# A nanobody and a STAS/SEC14 domain, change by change

Here is the target, a STAS/SEC14 domain-containing protein from Thermonema: MSAEILLNSDVARIEYLPQDSFLKLTLIGNLDKEDYQSTWNFLLDCITEKQPKKILVDQRPMTKASIESRAWLLVKWLPKFKSKVTHPTKVAVLFSKSLAVKIGGEFLVNAASKEVETAQLQVFQDENEAIHWLQE

And here is the starting nanobody: EVQLQESGGGLVQAGGSLRLSCAASGSSISNRLVGWYRQAPGKQREVVAVISSLDRIHYVDSVKGRFTISRDNAKNTVYLQMNSLKPEDTAVYYCNVSAPGPGKPSEWGKGTLVTVSS

Structure prediction before any mutation:
């Protein structure tokens, strides 16, 4: 069964592989506040409706997201994610080598790990390592 | 199970409009992710527009501002209004409805051909 593409824009792509219960978000380039929030909210709808056991968030192609956007993710988005995750779920996050994105992203994942007990969240720089961990 | 029937395709000149319909039967689509996809000759099927159960909508960049997806839950039907059509929009258009629960594939319609002449 081939991937179901749920979103494909110049700043984001969401793909779902039903056989693997696997949902992938890819963030691309410079996301302004509107693109960031709409993308993450649409991801939440996909998570709710597909109920994936494995989620990969690939932020390596992303070059910029504001401090305000990352704060919004933690304060507004994460509580909604927590309420929608009803079964054990693994979330792998791939960070770009951009220093500003890496530092902010690692802080967010650590905070989210403490908040969402039904999900295991882990940071990676290598996609193969992330995929291997999701399959464990 | 849901059965999907697309209609509204046809031949239209560039700059024209068409409205595609996807009528669903067998079960309600009101709580489902629904989308329109298209496949041009020799190309892979690509997403055109998706609407979530909360009516959040995403369009591929090439159709933003020209195409509008909507649903009518009372008629169990999804629409794609296609304006300012271009020859590049020529494709077979497919309706897709998500299946609930993990590991279940979406359900697809049989497709309707849209041909845009220059």
């Amino acid at each position: 069964m081939s991937a179901e593409i749920l979103l494909n824009s110049d700043v984001a792509r969401i793909e779902y592989l039903p056989q693997d219960s696997f949902l992938k978000l890819t963030l691309i380039g410079n996301l302004d506040k509107e693109d960031y929030q709409s993308t993450w909210n649409f991801l939440l709808d996909c998570i709710t409706e597909k109920q994936p056991k494995k989620i990969l968030v690939d932020q390596r192609p992303m070059t910029k997201a504001s401090i305000e956007s990352r704060a919004w993710l933690l304060v507004k988005w994460l509580p909604k994610f927590k309420s929608k995750v009803t079964h054990p779920t693994k979330v792998a996050v791939l960070f770009s080598k951009s220093l500003a994105v890496k530092i902010g992203g690692e802080f967010l994942v650590n905070a989210a790990s403490k908040e969402v007990e039904t999900a295991q969240l882990q940071v990676f720089q290598d996609e193969n390592e992330a995929i291997h961990w999701l399959q464990e | 199970e849901v059965q999907l029937q697309e209609s509204g395709g046809g031949l239209v000149q560039a700059g024209g409009s068409l409205r595609l319909s996807c009528a669903a039967s067998g079960s309600s689509i009101s709580n489902r992710l629904v989308g329109w996809y298209r496949q041009a000759p020799g190309k892979q099927r690509e997403v055109v527009a998706v609407i979530s159960s909360l009516d959040r909508i995403h369009y591929v960049d090439s159709v933003k501002g020209r195409f509008t997806i909507s649903r009518d839950n009372a008629k169990n039907t999804v629409y794609l209004q296609m304006n300012s059509l271009k020859p590049e929009d020529t494709a077979v258009y497919y309706c897709n409805v998500s299946a609930p629960g993990p590991g279940k594939p979406s359900e697809w319609g049989k497709g309707t051909l849209v041909t845009v002449s220059s």

The site combined a strand region of the target, Glu4 to Ser9, with a helical face bearing Asn41, Phe42, Asp45, Glu49 and Lys50. It offered hydrophobic side chains, including Leu6, Leu7 and Phe42, among many charged ones. We'll number both chains sequentially, without an antibody scheme.

Every structure and every shift in binding was computed, not measured. Each design was made from the best one so far, which I'll call the parent.

## 1. p.His58Leu

Probably, p.His58Leu left the binder holding the target far less tightly. In the parent, this CDR2 histidine lay against target Leu7 and Phe42; with leucine, no reliable pose emerged. A hydrophobic replacement might seem natural here, but perhaps the flat ring or its polar nitrogens mattered.

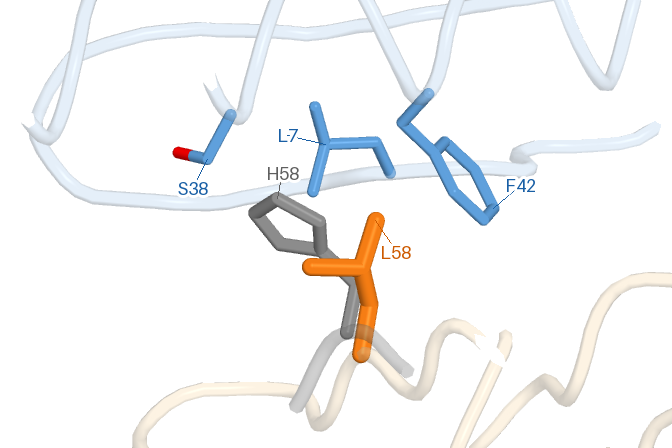
Here is p.His58Leu near target Leu7, Ser38 and Phe42, with the old side chain gray, the new one orange and target residues blue. In every panel, a dashed line is a polar contact in that particular model; the text follows the consensus of the predictions, so the two can differ.

## 2. p.Arg56Ala, p.Gly101Arg and p.Ser106Ala

As for p.Arg56Ala, p.Gly101Arg and p.Ser106Ala together, predicted binding was much looser. CDR2's Arg56 had formed a salt bridge with target Asp45 and rested on Asn41 and Phe42. In CDR3, Ser106 had hydrogen-bonded to target Glu4 and Lys50, while Gly101 made little contact. Alanine could supply neither side chain's bonds, but the complex was too uncertain to assign blame.

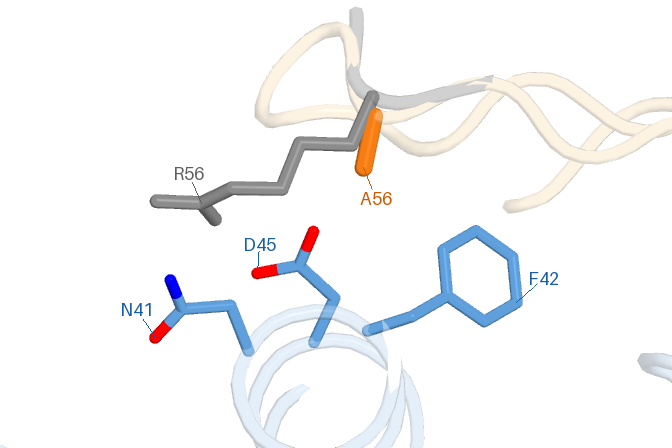
The p.Arg56Ala change is overlaid on the parent's pose beside target Asn41, Phe42 and Asp45.

## 3. p.Leu33Arg, p.Arg56Ser and p.Ala99Lys

My one-word summary of the prediction for p.Leu33Arg, p.Arg56Ser and p.Ala99Lys would be worse, and by a lot. CDR1's Leu33 and CDR3's Ala99 had been near target Glu49, so positive charges there looked plausible. But the design also gave up the arginine that paired with target Asp45, and it found no convincing placement.

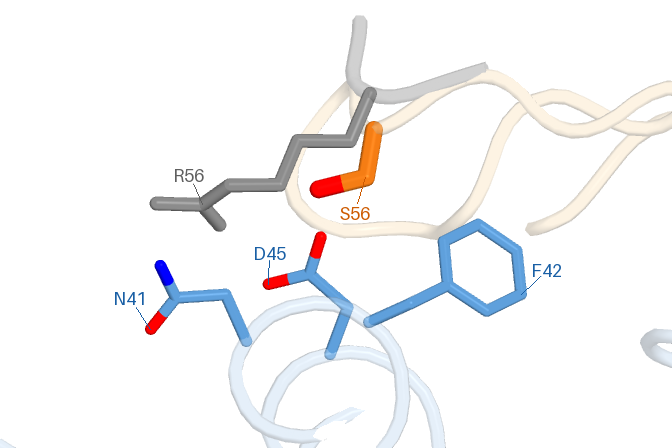
The p.Arg56Ser change is overlaid on the parent's pose beside target Asn41, Phe42 and Asp45.

## 4. p.Asn31Ile, p.Arg56Trp and p.Gly101Leu

The binder with p.Asn31Ile, p.Arg56Trp and p.Gly101Leu was a far weaker predicted hit than the parent. CDR1's Asn31 and CDR3's Gly101 had only grazed target Glu49. All three replacements were hydrophobic, possibly a poor match for so charged a face, though no dependable pose showed which mattered.

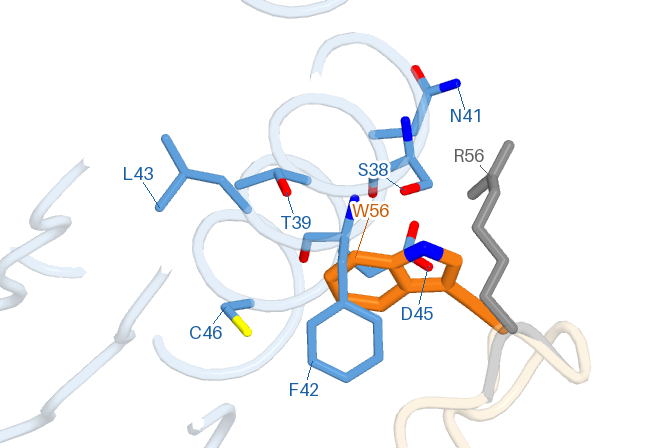
The p.Arg56Trp change is overlaid on the parent's pose near target Asn41, Phe42 and Asp45.

## 5. p.Leu33Ile

Introducing p.Leu33Ile decreased the predicted affinity. The leucine had leaned on target Glu49 and hydrogen-bonded to it through its backbone; with isoleucine, the pose became uncertain. Isoleucine is the same size but branches closer to the backbone, so shape may have been the problem.

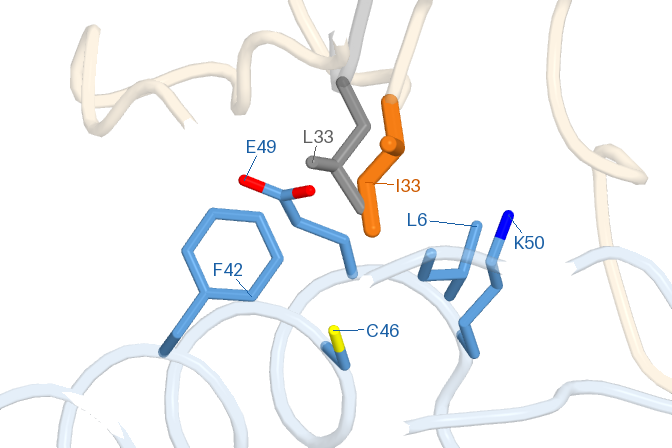
This view shows p.Leu33Ile among target Leu6, Phe42, Cys46, Glu49 and Lys50.

## 6. p.Leu54Glu

With p.Leu54Glu, the binder probably held the target more tightly. The CDR2 leucine had hardly reached target Asp45, whereas glutamate settled against it. Two neighboring acids don't explain a gain. Perhaps adjustments elsewhere helped: binder Ser52 met target Phe42 and binder Ser98 bonded to target Glu49, although other contacts were lost. This became the parent.

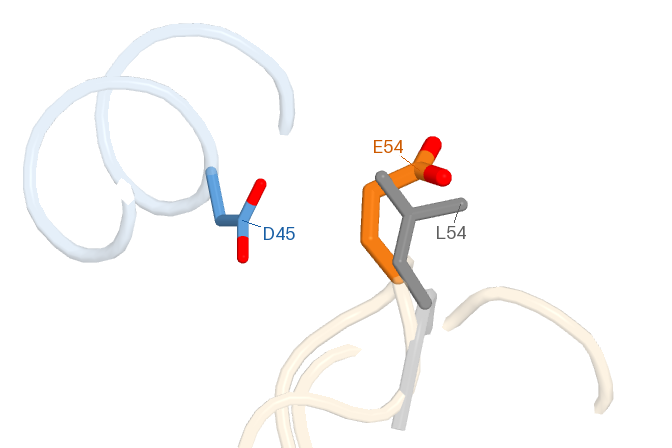
This view shows p.Leu54Glu beside target Asp45.

## 7. p.Ser106Lys

Turning to p.Ser106Lys, modelled binding was far looser. The serine had hydrogen-bonded to target Glu4 and Lys50, and the lysine design could not be placed reliably. Lysine might have paired with the glutamate, but its length may have been hard to accommodate.

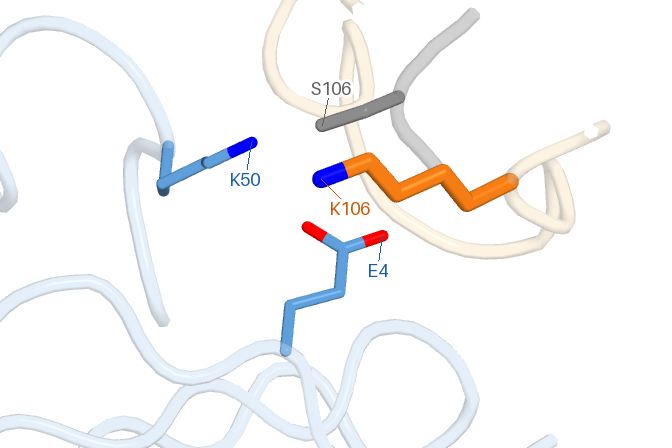
The p.Ser106Lys change is overlaid on the parent's pose beside target Glu4 and Lys50.

## 8. p.Ala99Ser

If I had to sum up the prediction for p.Ala99Ser, it would be better, and greatly so. Alanine had just brushed target Glu49. Serine touched target Pro18 and used its backbone to hydrogen-bond to Glu4 and Lys50. In CDR1, Arg32 gained a salt bridge with target Glu49, and Leu33 reached target Leu6 and Phe42. One added hydroxyl apparently favored a different seating of the loops. This became the parent.

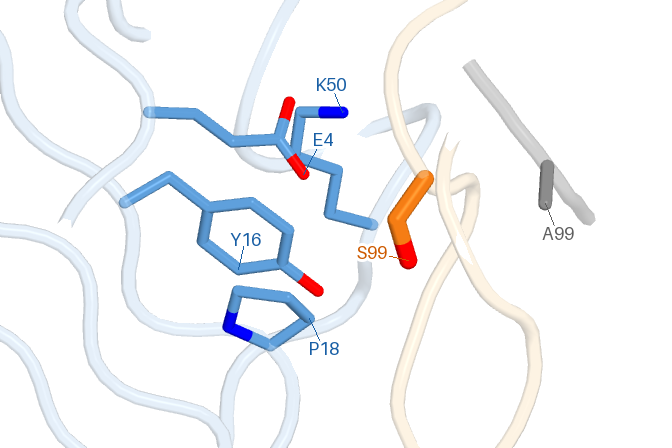
The p.Ala99Ser change appears near target Glu4, Tyr16, Pro18 and Lys50, with the old binder overlaid on the new pose.

## 9. p.Ser106Leu

The binder with p.Ser106Leu was a weaker predicted hit. By now, Ser106 scarcely met target Glu4. Leucine added packing on target Glu4 and Leu6 and a backbone hydrogen bond to Glu4, but binder Arg32 lost its salt bridge. The extra bulk may have bought local contact at the expense of the wider fit.

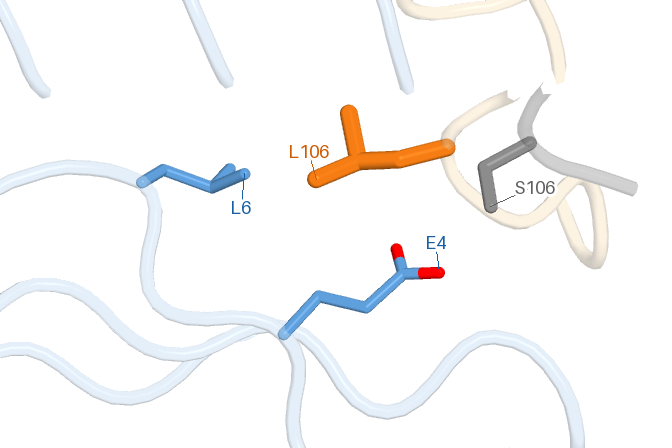
This view shows p.Ser106Leu beside target Glu4 and Leu6.

## 10. p.Val50Met, p.Pro100Arg and p.Pro102Asp

Introducing p.Val50Met, p.Pro100Arg and p.Pro102Asp increased the predicted affinity. In CDR2, valine had touched target Phe42, and the longer methionine reached Leu6 too. In CDR3, Arg100 lay against target Glu49, which proline had only skimmed, while Asp102 gave up a contact with target Ser21. Binder Ser99 also gained a side-chain hydrogen bond to target Glu4. No single change could claim the credit, and all three entered the new parent.

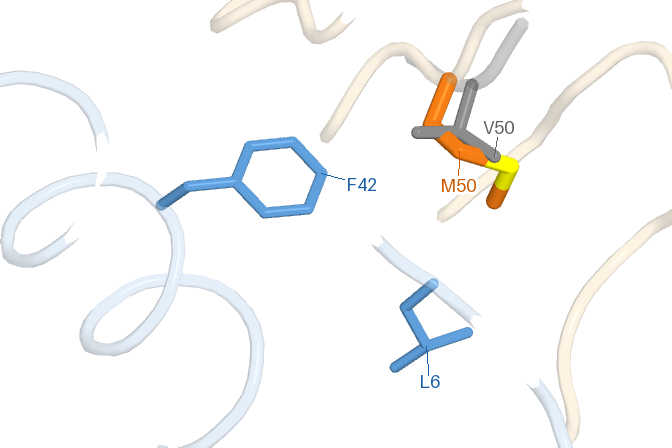
This view shows p.Val50Met beside target Leu6 and Phe42.

## 11. p.Met50Val, p.Ser99Ala and p.Arg100Pro

Restoring three original residues with p.Met50Val, p.Ser99Ala and p.Arg100Pro probably left binding much less tight. Binder position 50 lost target Leu6, position 99 lost its bonds to target Glu4, and position 100 drew back from target Glu49. The Arg32 salt bridge went too. That fitted the earlier gain from Ser99, without separating the three effects.

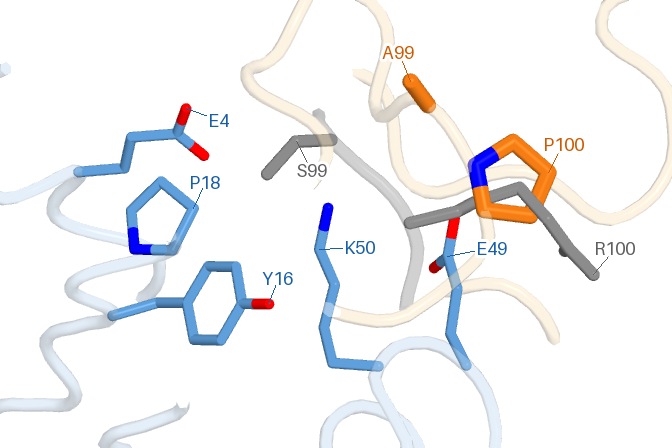
The p.Ser99Ala and p.Arg100Pro changes appear near target Glu4, Glu49 and Lys50.

## 12. p.Arg32Ser, p.Ser99Thr and p.Gly101Val

Regarding p.Arg32Ser, p.Ser99Thr and p.Gly101Val, computed binding was far looser. Ser32 could not form the salt bridge to target Glu49, Thr99 lost the bonds to target Glu4 and Lys50, and Val101 lost glycine's backbone-to-backbone bond with Glu49. Binder Arg100 gained a salt bridge to Glu49, evidently not enough. Branched side chains may have disturbed CDR3, though any of the changes could have contributed.

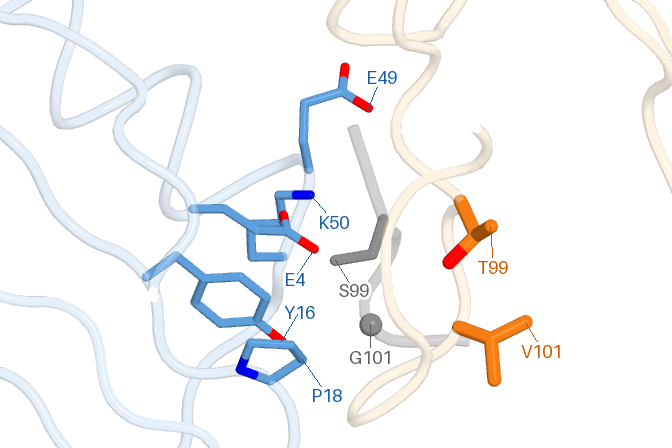
The p.Ser99Thr and p.Gly101Val changes appear near target Glu4, Glu49 and Lys50.

## 13. p.Ser52Asn, p.Gly101His and p.Ser106His

For p.Ser52Asn, p.Gly101His and p.Ser106His, the predicted verdict was much worse. CDR2's Ser52 had hydrogen-bonded to target Asp45, and Gly101 to the backbone of target Glu49. All three small residues grew, so crowding was plausible, but there was no trustworthy pose to inspect.

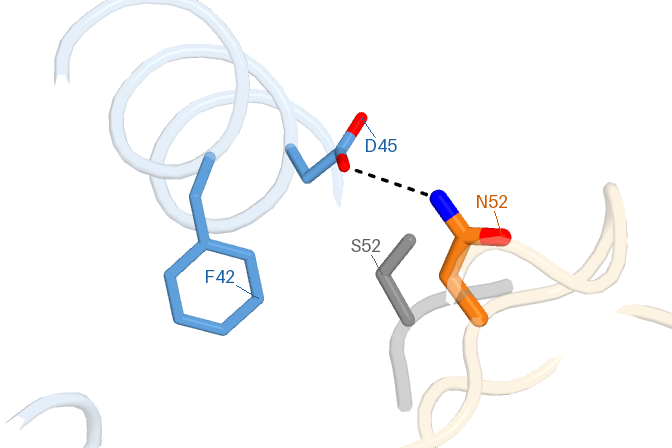
This view shows p.Ser52Asn beside target Phe42 and Asp45.

## 14. p.Arg56Ile

The binder with p.Arg56Ile was a weaker predicted hit than the parent. Isoleucine rested on target Asn41 and Phe42 and removed a positive charge near target Lys80. But the salt bridge to target Asp45 vanished, and binder His58 let go of target Asn8. With this position finally changed alone, charge pairing seemed to outweigh hydrophobic packing.

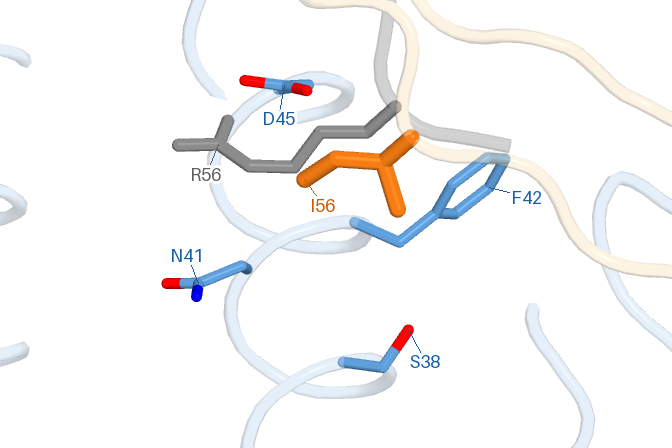
This view shows p.Arg56Ile among target Ser38, Asn41, Phe42 and Asp45.

## 15. p.Ser98Asn

Introducing p.Ser98Asn lowered the predicted affinity. This CDR3 serine had hydrogen-bonded to target Glu4 and Lys50, while asparagine kept only Lys50. Binder Ser99 lost its backbone bond to Glu4, and Arg32 its salt bridge. The larger amide presumably fitted this network less well than a short hydroxyl.

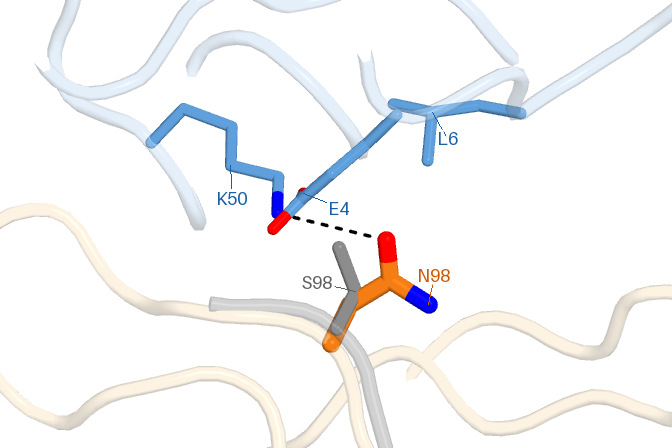
This view shows p.Ser98Asn near target Glu4, Leu6 and Lys50.

## 16. p.Ser106His

On its own, p.Ser106His probably left binding far less tight. Serine had made only a glancing contact with target Glu4, histidine made no lasting one, and framework Asp61 slipped off target Ser9. Those small differences didn't explain so large a drop, though lysine and leucine had also fared poorly here.

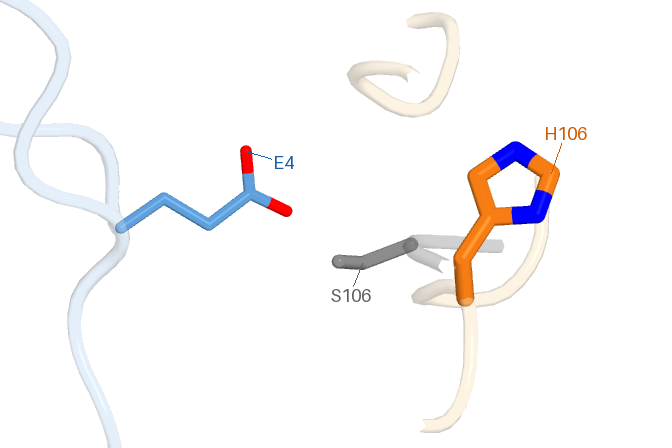
This view shows p.Ser106His beside target Glu4.

## 17. p.Arg32Tyr

As for p.Arg32Tyr, predicted binding was much looser. Arginine had formed a salt bridge with target Glu49, which the neutral tyrosine hardly reached. Binder Ser53 gained a hydrogen bond to that glutamate, apparently a poor substitute for a positive charge.

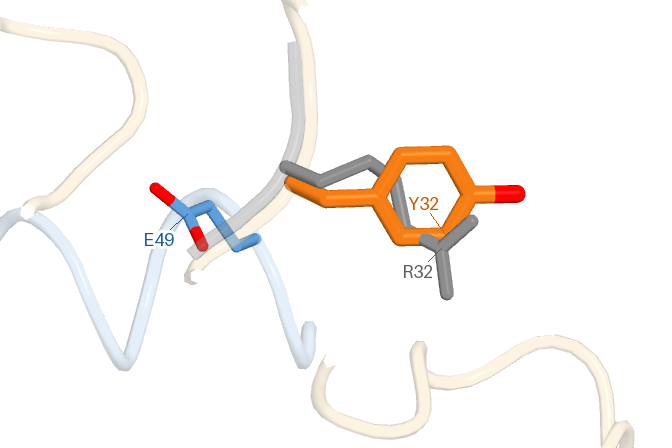
This view shows p.Arg32Tyr beside target Glu49.

## 18. p.Arg56Tyr, p.His58Phe and p.Ser99Glu

I'd sum up the prediction for p.Arg56Tyr, p.His58Phe and p.Ser99Glu as far worse. Tyrosine removed the charge facing target Asp45, phenylalanine could not copy histidine's hydrogen bond to the target Asn8 backbone, and glutamate put an acid where serine had bonded to target Glu4. Any of these might explain why no credible pose emerged.

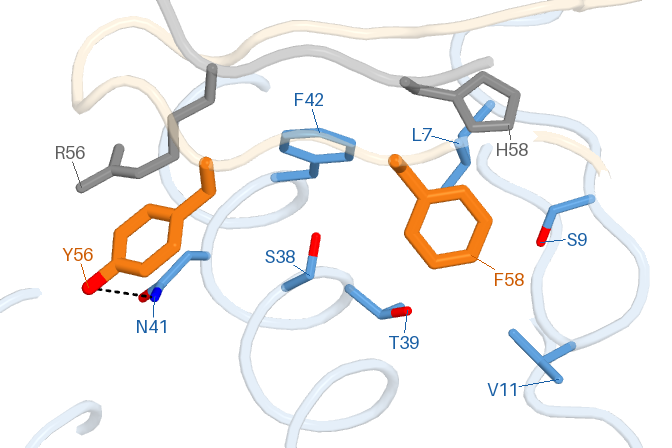
The p.His58Phe and p.Arg56Tyr changes appear near target Leu7, Ser38, Asn41 and Phe42.

## What this target wants

The best was design 10, carrying p.Val50Met, p.Leu54Glu, p.Ala99Ser, p.Pro100Arg and p.Pro102Asp. It was predicted to bind far better than the start, through a confidently modelled interface.

Here is its sequence: EVQLQESGGGLVQAGGSLRLSCAASGSSISNRLVGWYRQAPGKQREVVAMISSEDRIHYVDSVKGRFTISRDNAKNTVYLQMNSLKPEDTAVYYCNVSSRGDGKPSEWGKGTLVTVSS

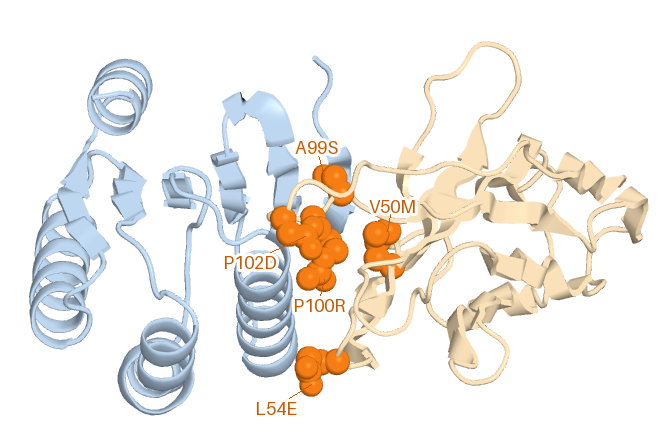
The whole final complex has the target in pale blue, the binder in pale orange and the side chains that differ from the start as orange spheres.

The predictions favored arginines at binder positions 32 and 56, paired with target Glu49 and Asp45. They favored small hydroxyl side chains at 98 and 99, where the binder hydrogen-bonded to target Glu4 and Lys50. Binder Leu33 and Met50 covered target Leu6 and Phe42, while His58 combined packing with a bond to the target's backbone. Glu54 helped for unclear reasons, and Met50, Arg100 and Asp102 were supported only as a group. Binder Ser52 and Gly101 also supplied hydrogen bonds, but neither was tested alone.

The predictions argued against neutral replacements for Arg32 and Arg56, isoleucine at 33, leucine at 58, and larger side chains at 98 or 106. Above all, they favored keeping the salt bridges and short hydrogen-bonding side chains over trading them for bulk.